Designing a minibinder against an XRE family transcriptional regulator

This site asks a binder to recognize a surface dominated by charged and polar side chains, which are already well served by water. It lies on an XRE family transcriptional regulator from the Terrabacteria group, where two arginine-bearing helices flank a short loop of alanine, leucine and serine.

The target sequence, which may be one domain of the protein, is: MVGDVEVDGERLRRLRRERALSQQGLKRIAGVAQSTISELESGKRSAKLRTVRILAEALGVEPKELMKQTRARSSQASRRGTAAEG

The starting binder is: QNKADYERVINILEKMLPEAKEEGEGESIEDVFDTIQELIKNGKLSELTEAQIKDLFKDLSKKDIKKLIKKFKKLLAEQ

All structures and binding outcomes here are computed predictions, with no experimental measurements behind them. Each round mutates the reference, meaning the best design so far, and is compared with it. Residues belong to the binder unless marked as the target's.

Round 1 makes E27S and D31Q in the starting design. E27, in a loop, lies against target S22, Q23 and Q24, hydrogen bonding to the serine and to both glutamine backbones. D31, on helix 2, forms salt bridges with target R16 and R17, close to the like charge of target E41. The pair is predicted to be severely damaging. No reliable binding arrangement emerges, plausibly because two anchoring carboxylates disappear at once.

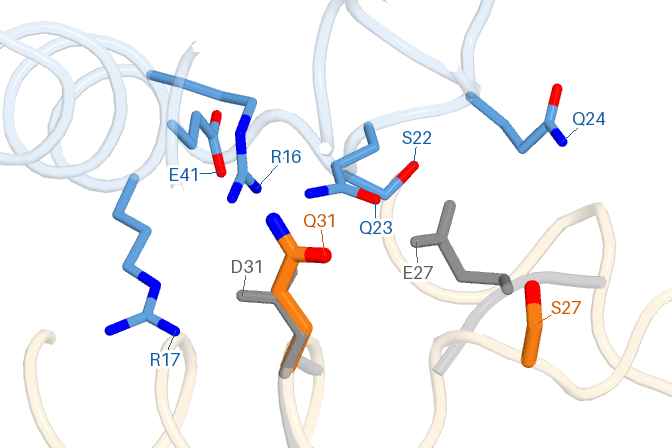
E27S and D31Q laid onto the reference pose, with old side chains gray, new ones orange, and target R16, R17, S22, Q23, Q24 and E41 blue. Here and below, any dashes link polar atoms that lie close in one sampled model; the text follows the consensus of the predictions, so the two can differ.

Round 2 combines D31N, at the aspartate between the arginines, with L39A, at a helix 2 leucine resting on target A20. The calculation strongly disfavors this variant and cannot place it with confidence. Asparagine keeps aspartate's size without its charge, and alanine shortens a nonpolar contact, so either could be responsible.

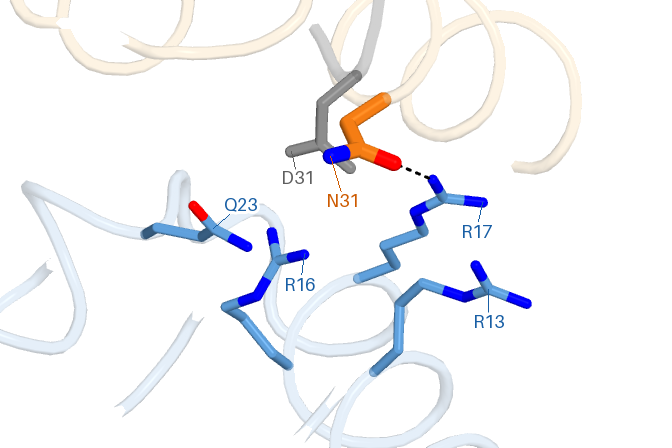
D31N with target R13, R16, R17 and Q23.

Round 3 pairs D31N with D34E, whose original aspartate on helix 2 only grazes target R17. This too is predicted to be severely damaging, and the complex is uncertain. Since D34E conserves charge at a marginal contact, suspicion falls mainly on neutralizing D31.

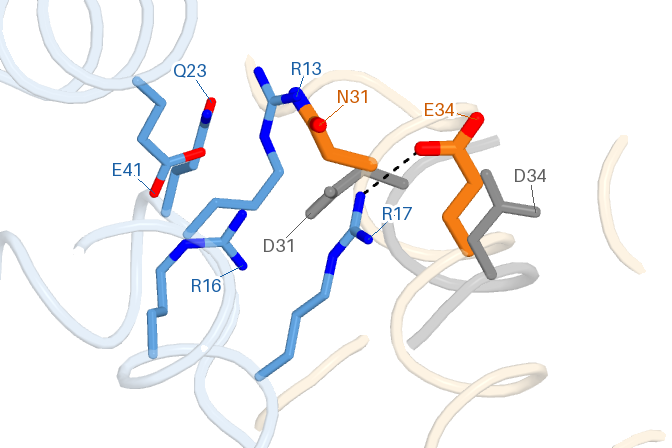
D31N and D34E near target R13, R16, R17, Q23 and E41.

Round 4 introduces E27L at the hydrogen-bonding loop glutamate and E38Q at a helix 2 salt bridge to target R17. The combination is strongly disfavored by the calculation. The binder shifts, leaving L27 skimming target Q24, while Q38 lies against target R17 and hydrogen bonds to the backbone of target R14. D55 gains a salt bridge to target R28, but E25 and D59 release target Q24. Leucine's inability to replace the polar contacts probably contributes.

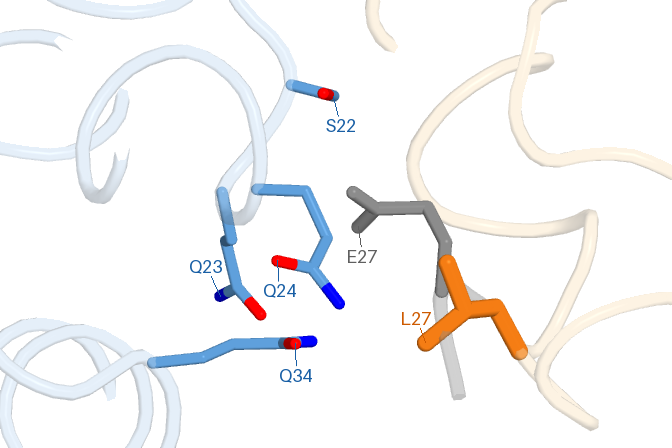
E27L with target S22, Q23, Q24 and Q34.

Round 5 tries D31S and T35Q. T35, a helical turn beyond the salt-bridging D31, touches and hydrogen bonds to target R17. The change is predicted to be highly damaging, with no dependable placement. Serine lacks the charge, and glutamine may be too long for the threonine's space.

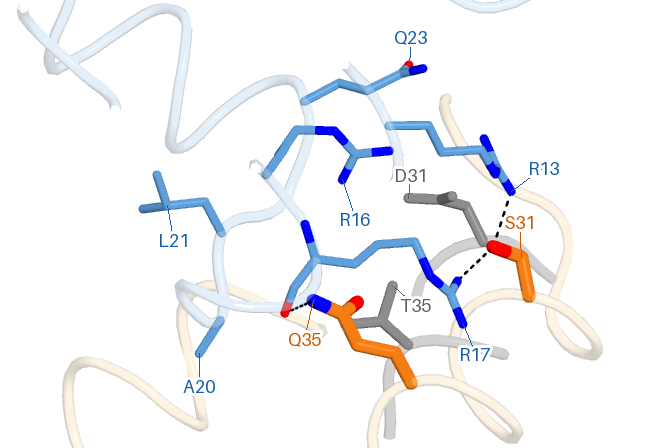
T35Q and D31S among target R16, R17, A20, L21 and Q23.

Round 6 makes D55P and K58R on helix 3. D55 lightly touches target S22 and R28, and K58 lies against that arginine despite their like charges. The pair is predicted to be tolerated, with no gain, so the reference stays. Neither new residue holds a steady contact, and E25, E27 and L48 each lose an interaction. Positions 55 and 58 appear to contribute little.

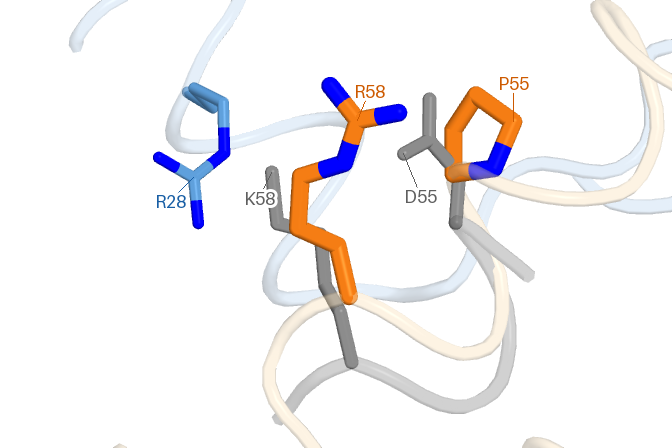
K58R and D55P beside target R28.

In round 7 the mutations are L56T and D59Q. L56, on helix 3, covers target A20, L21 and S22, while D59, in the following loop, touches target Q24 and forms a salt bridge with target R28. The calculation disfavors the pair. T56 hydrogen bonds to the backbone of target A20 but covers only that residue, and Q59 scarcely reaches the old partners. Although D31 and T35 gain contacts, these apparently fail to repay the lost packing, the lost salt bridge and a loosened E27.

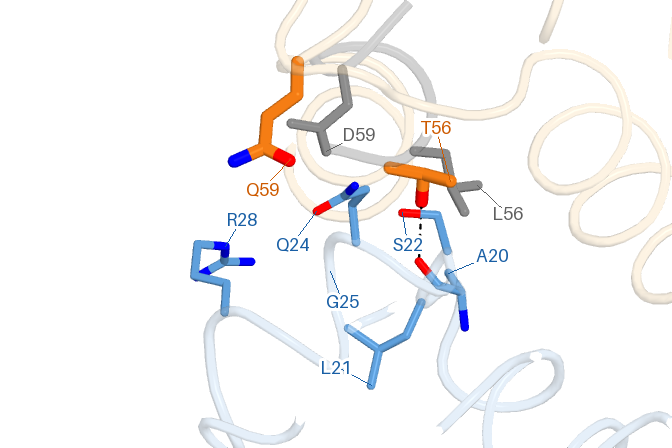
L56T and D59Q with target A20, L21, S22, Q24 and R28.

Round 8 tests E25N and E38R. Loop residue E25 leans on target Q24 and hydrogen bonds to it through its own backbone, and E38 pairs with target R17. The result is predicted to be severely damaging. No convincing complex forms, and a likely cause is repulsion between the new arginine and target R17.

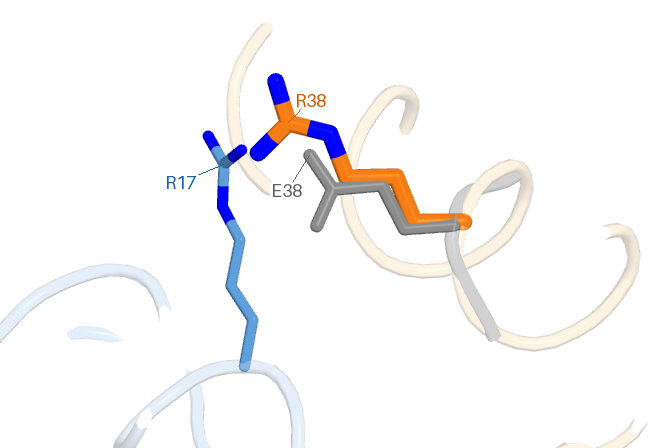
E38R laid onto the reference pose beside target R17.

Round 9 applies L39S and L48Q to two leucines that touch target A20, the second from a loop. The calculation strongly disfavors them together and leaves the binding geometry unresolved. Two polar replacements may strip the alanine of its nonpolar surroundings or unsettle the binder's own packing.

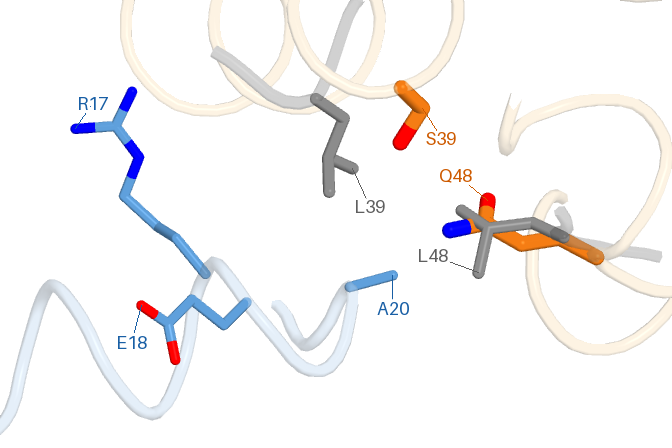
L39S and L48Q near target R17, E18 and A20.

Round 10 makes L48M and L56S, again at leucines meeting the target loop around A20. This is predicted to be highly damaging, and no trustworthy arrangement results. Methionine remains hydrophobic, so the small polar serine is the likelier cause, in keeping with round 7.

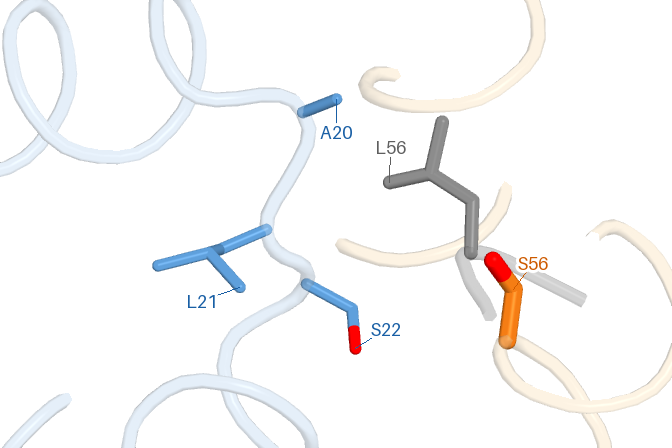
L56S opposite target A20, L21 and S22.

Round 11 joins D31S, facing target R16 and R17, with L48W, facing target A20. The variant is strongly disfavored by the calculation and cannot be placed reliably. Tryptophan may crowd the interface, but every variant lacking the D31 charge has fared this way, whatever the accompanying mutation.

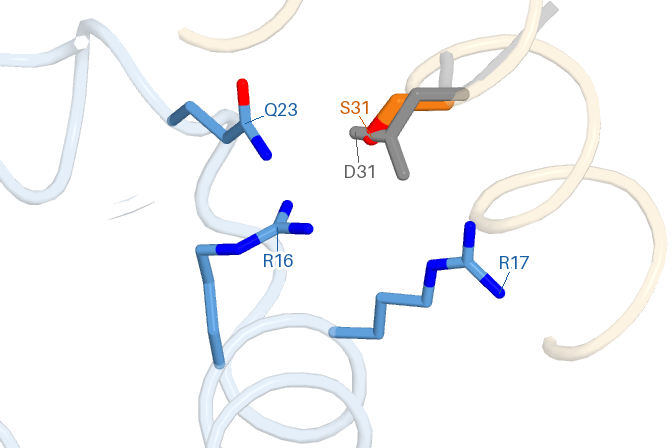
D31S laid onto the reference pose with target R16, R17 and Q23.

Round 12 puts E25D and E27R into the loop whose glutamates meet target S22 through Q24. The pair is predicted to be damaging. D25 only brushes target Q24, while R27 keeps a hydrogen bond to target S22 and lies along target Q24 and Q34. The bonds to the target backbone vanish, probably because an arginine side chain cannot accept hydrogen bonds as a carboxylate does.

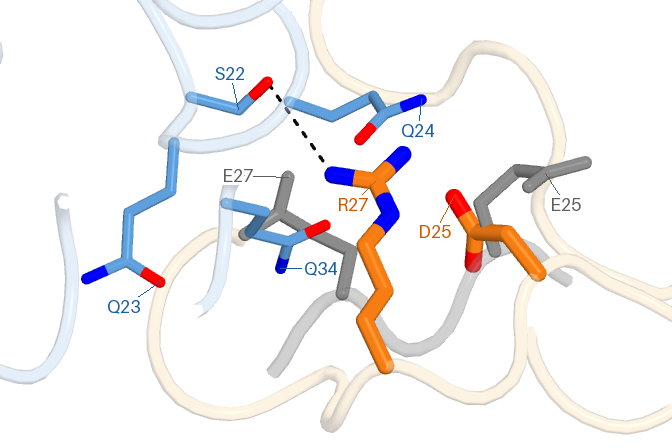
E27R and E25D with target S22, Q23, Q24 and Q34.

Round 13 makes Q52R on helix 3 and I65M on helix 4, where neither original residue steadily touches the target. The pair is predicted to be advantageous, and both mutations enter the reference. R52 hydrogen bonds to the backbone of target R19, while M65 makes no lasting contact. A long donor reaching a backbone carbonyl is a plausible explanation, although an effect of M65 within the binder cannot be excluded.

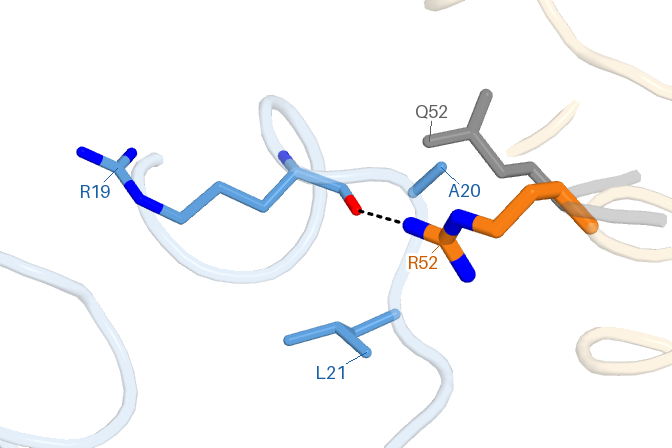
Q52R with target R19, A20 and L21.

Round 14 combines I12L, on helix 1 and without steady target contact, with L56A, at the leucine covering the target loop. The calculation strongly disfavors the change. A56 hardly reaches target A20 and S22, and E27 loses its bonds to the target backbone, though helix 2 gains contacts. As with threonine and serine, the loss of nonpolar bulk at position 56 seems costly.

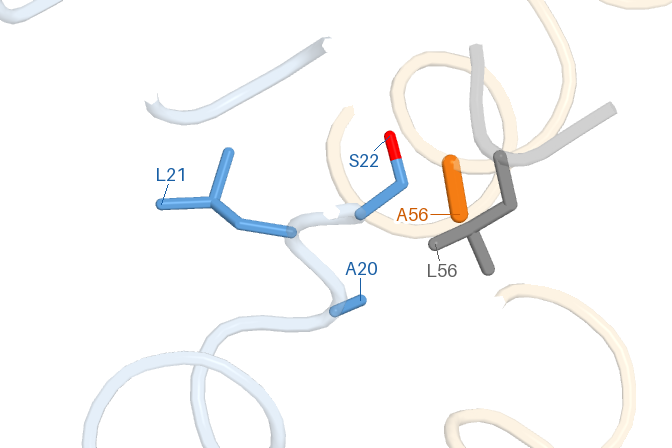
L56A facing target A20, L21 and S22.

Round 15 tries E25S, at the contact with target Q24, and R52F, at the hydrogen bond to the backbone of target R19. Together they are predicted to be severely damaging, with no well-defined complex. Phenylalanine cannot donate that bond and may fit poorly, though E25S could share the blame.

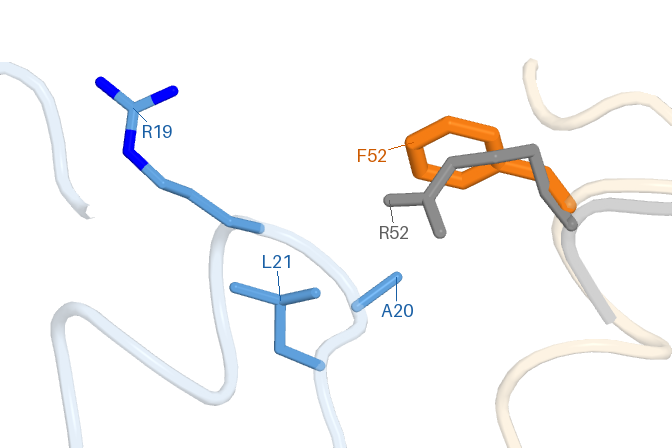
R52F near target R19, A20 and L21.

Round 16 introduces L39N, at a leucine on target A20, and D59Y, at the aspartate that touches target Q24 and pairs with target R28. The calculation favors this variant, which becomes the reference. N39 hydrogen bonds to the backbone of target R17, and Y59 rests against target R28. D31 gains contacts with target S22 and the Q23 backbone, T35 reaches target A20, and E27 gives up its bonds to the target backbone. The amide's new bond and an aromatic ring against arginine could each help.

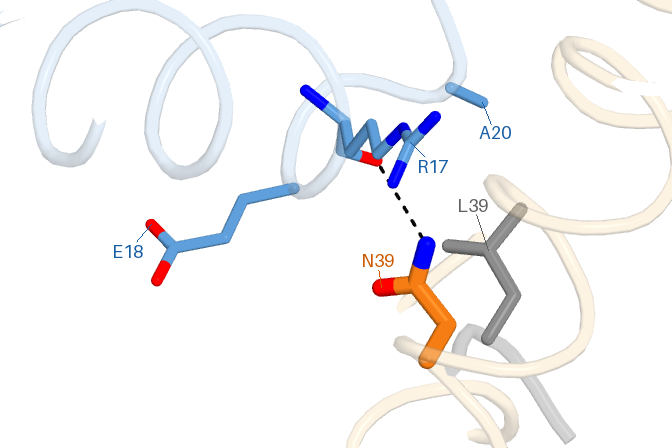
L39N with target R17, E18 and A20.

Round 17 makes N42A, at a helix 2 position without steady contact, and Y59D, reverting the tyrosine on target R28. The pair is predicted to be tolerated, about level with the reference, and is not carried forward. D59 recovers its earlier contacts, and D55 also pairs with target R28. Either ring packing or charge pairing seems to serve here, which hints that L39N mattered more in round 16.

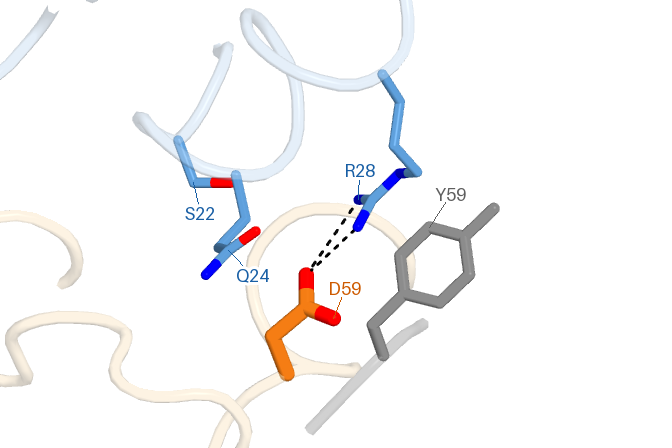
Y59D beside target S22, Q24 and R28.

Round 18 tests Q1S, at the noncontacting amino terminus, and T35I, at the threonine now lying against target R17 and A20. The calculation strongly disfavors the pair. I35 touches the same residues, but N39 loses its hydrogen bond and D31 and E38 lose packing, while E27, R52 and Y59 gain contacts. Extra bulk may displace helix 2, but the contacts do not clearly explain so large a penalty.

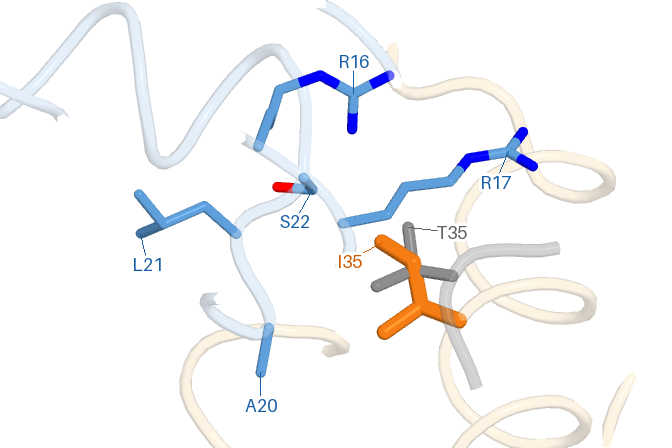
T35I among target R16, R17, A20, L21 and S22.

Round 19 combines E27R and E38M. E27 now hydrogen bonds to target S22, touches target Q24 and pairs with target R28, while E38 pairs with target R17. The change is predicted to be severely damaging, and no credible placement remains. Removing two acids and adding a positive charge probably conflicts with this arginine-rich surface.

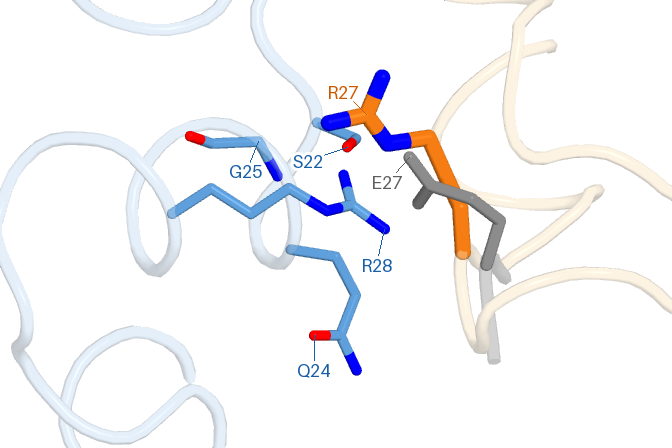
E27R laid onto the reference pose with target S22, Q24, G25 and R28.

The best design is the round 16 reference, which carries L39N, Q52R, D59Y and I65M and is strongly favored over the start by the calculation. Its sequence is: QNKADYERVINILEKMLPEAKEEGEGESIEDVFDTIQENIKNGKLSELTEARIKDLFKYLSKKDMKKLIKKFKKLLAEQ

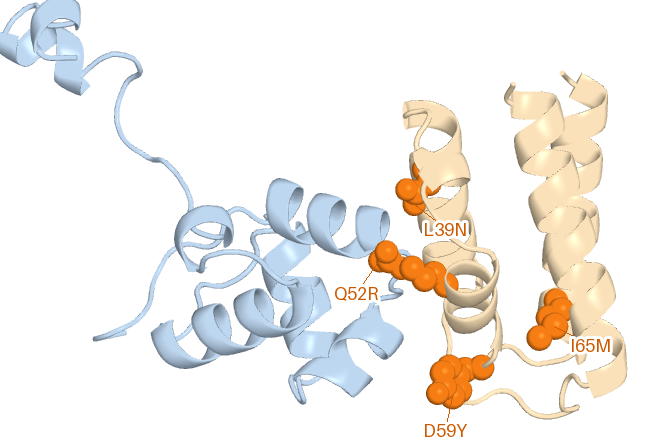
The whole final complex, with the target pale blue, the binder pale orange and the side chains that differ from the start as orange spheres.

The predictions favor a binder that presents acids to the target's arginines. In the confidently modelled final complex, D31 bridges target R16 and R17, D34 and E38 also pair with target R17, and E27 links target S22 and R28. K44 supplies the opposite charge for target E18. The case is strongest for D31, although every mutation is tested alongside another. Around the target loop, the favored designs keep leucine at 56 and 48 and a compact threonine at 35. They also offer hydrogen bonds to the target backbone from N39 and R52, while position 59 can meet target R28 with either tyrosine or aspartate. The predictions argue against neutralizing or reversing the charges at 27, 31 and 38, shrinking L56, or enlarging T35.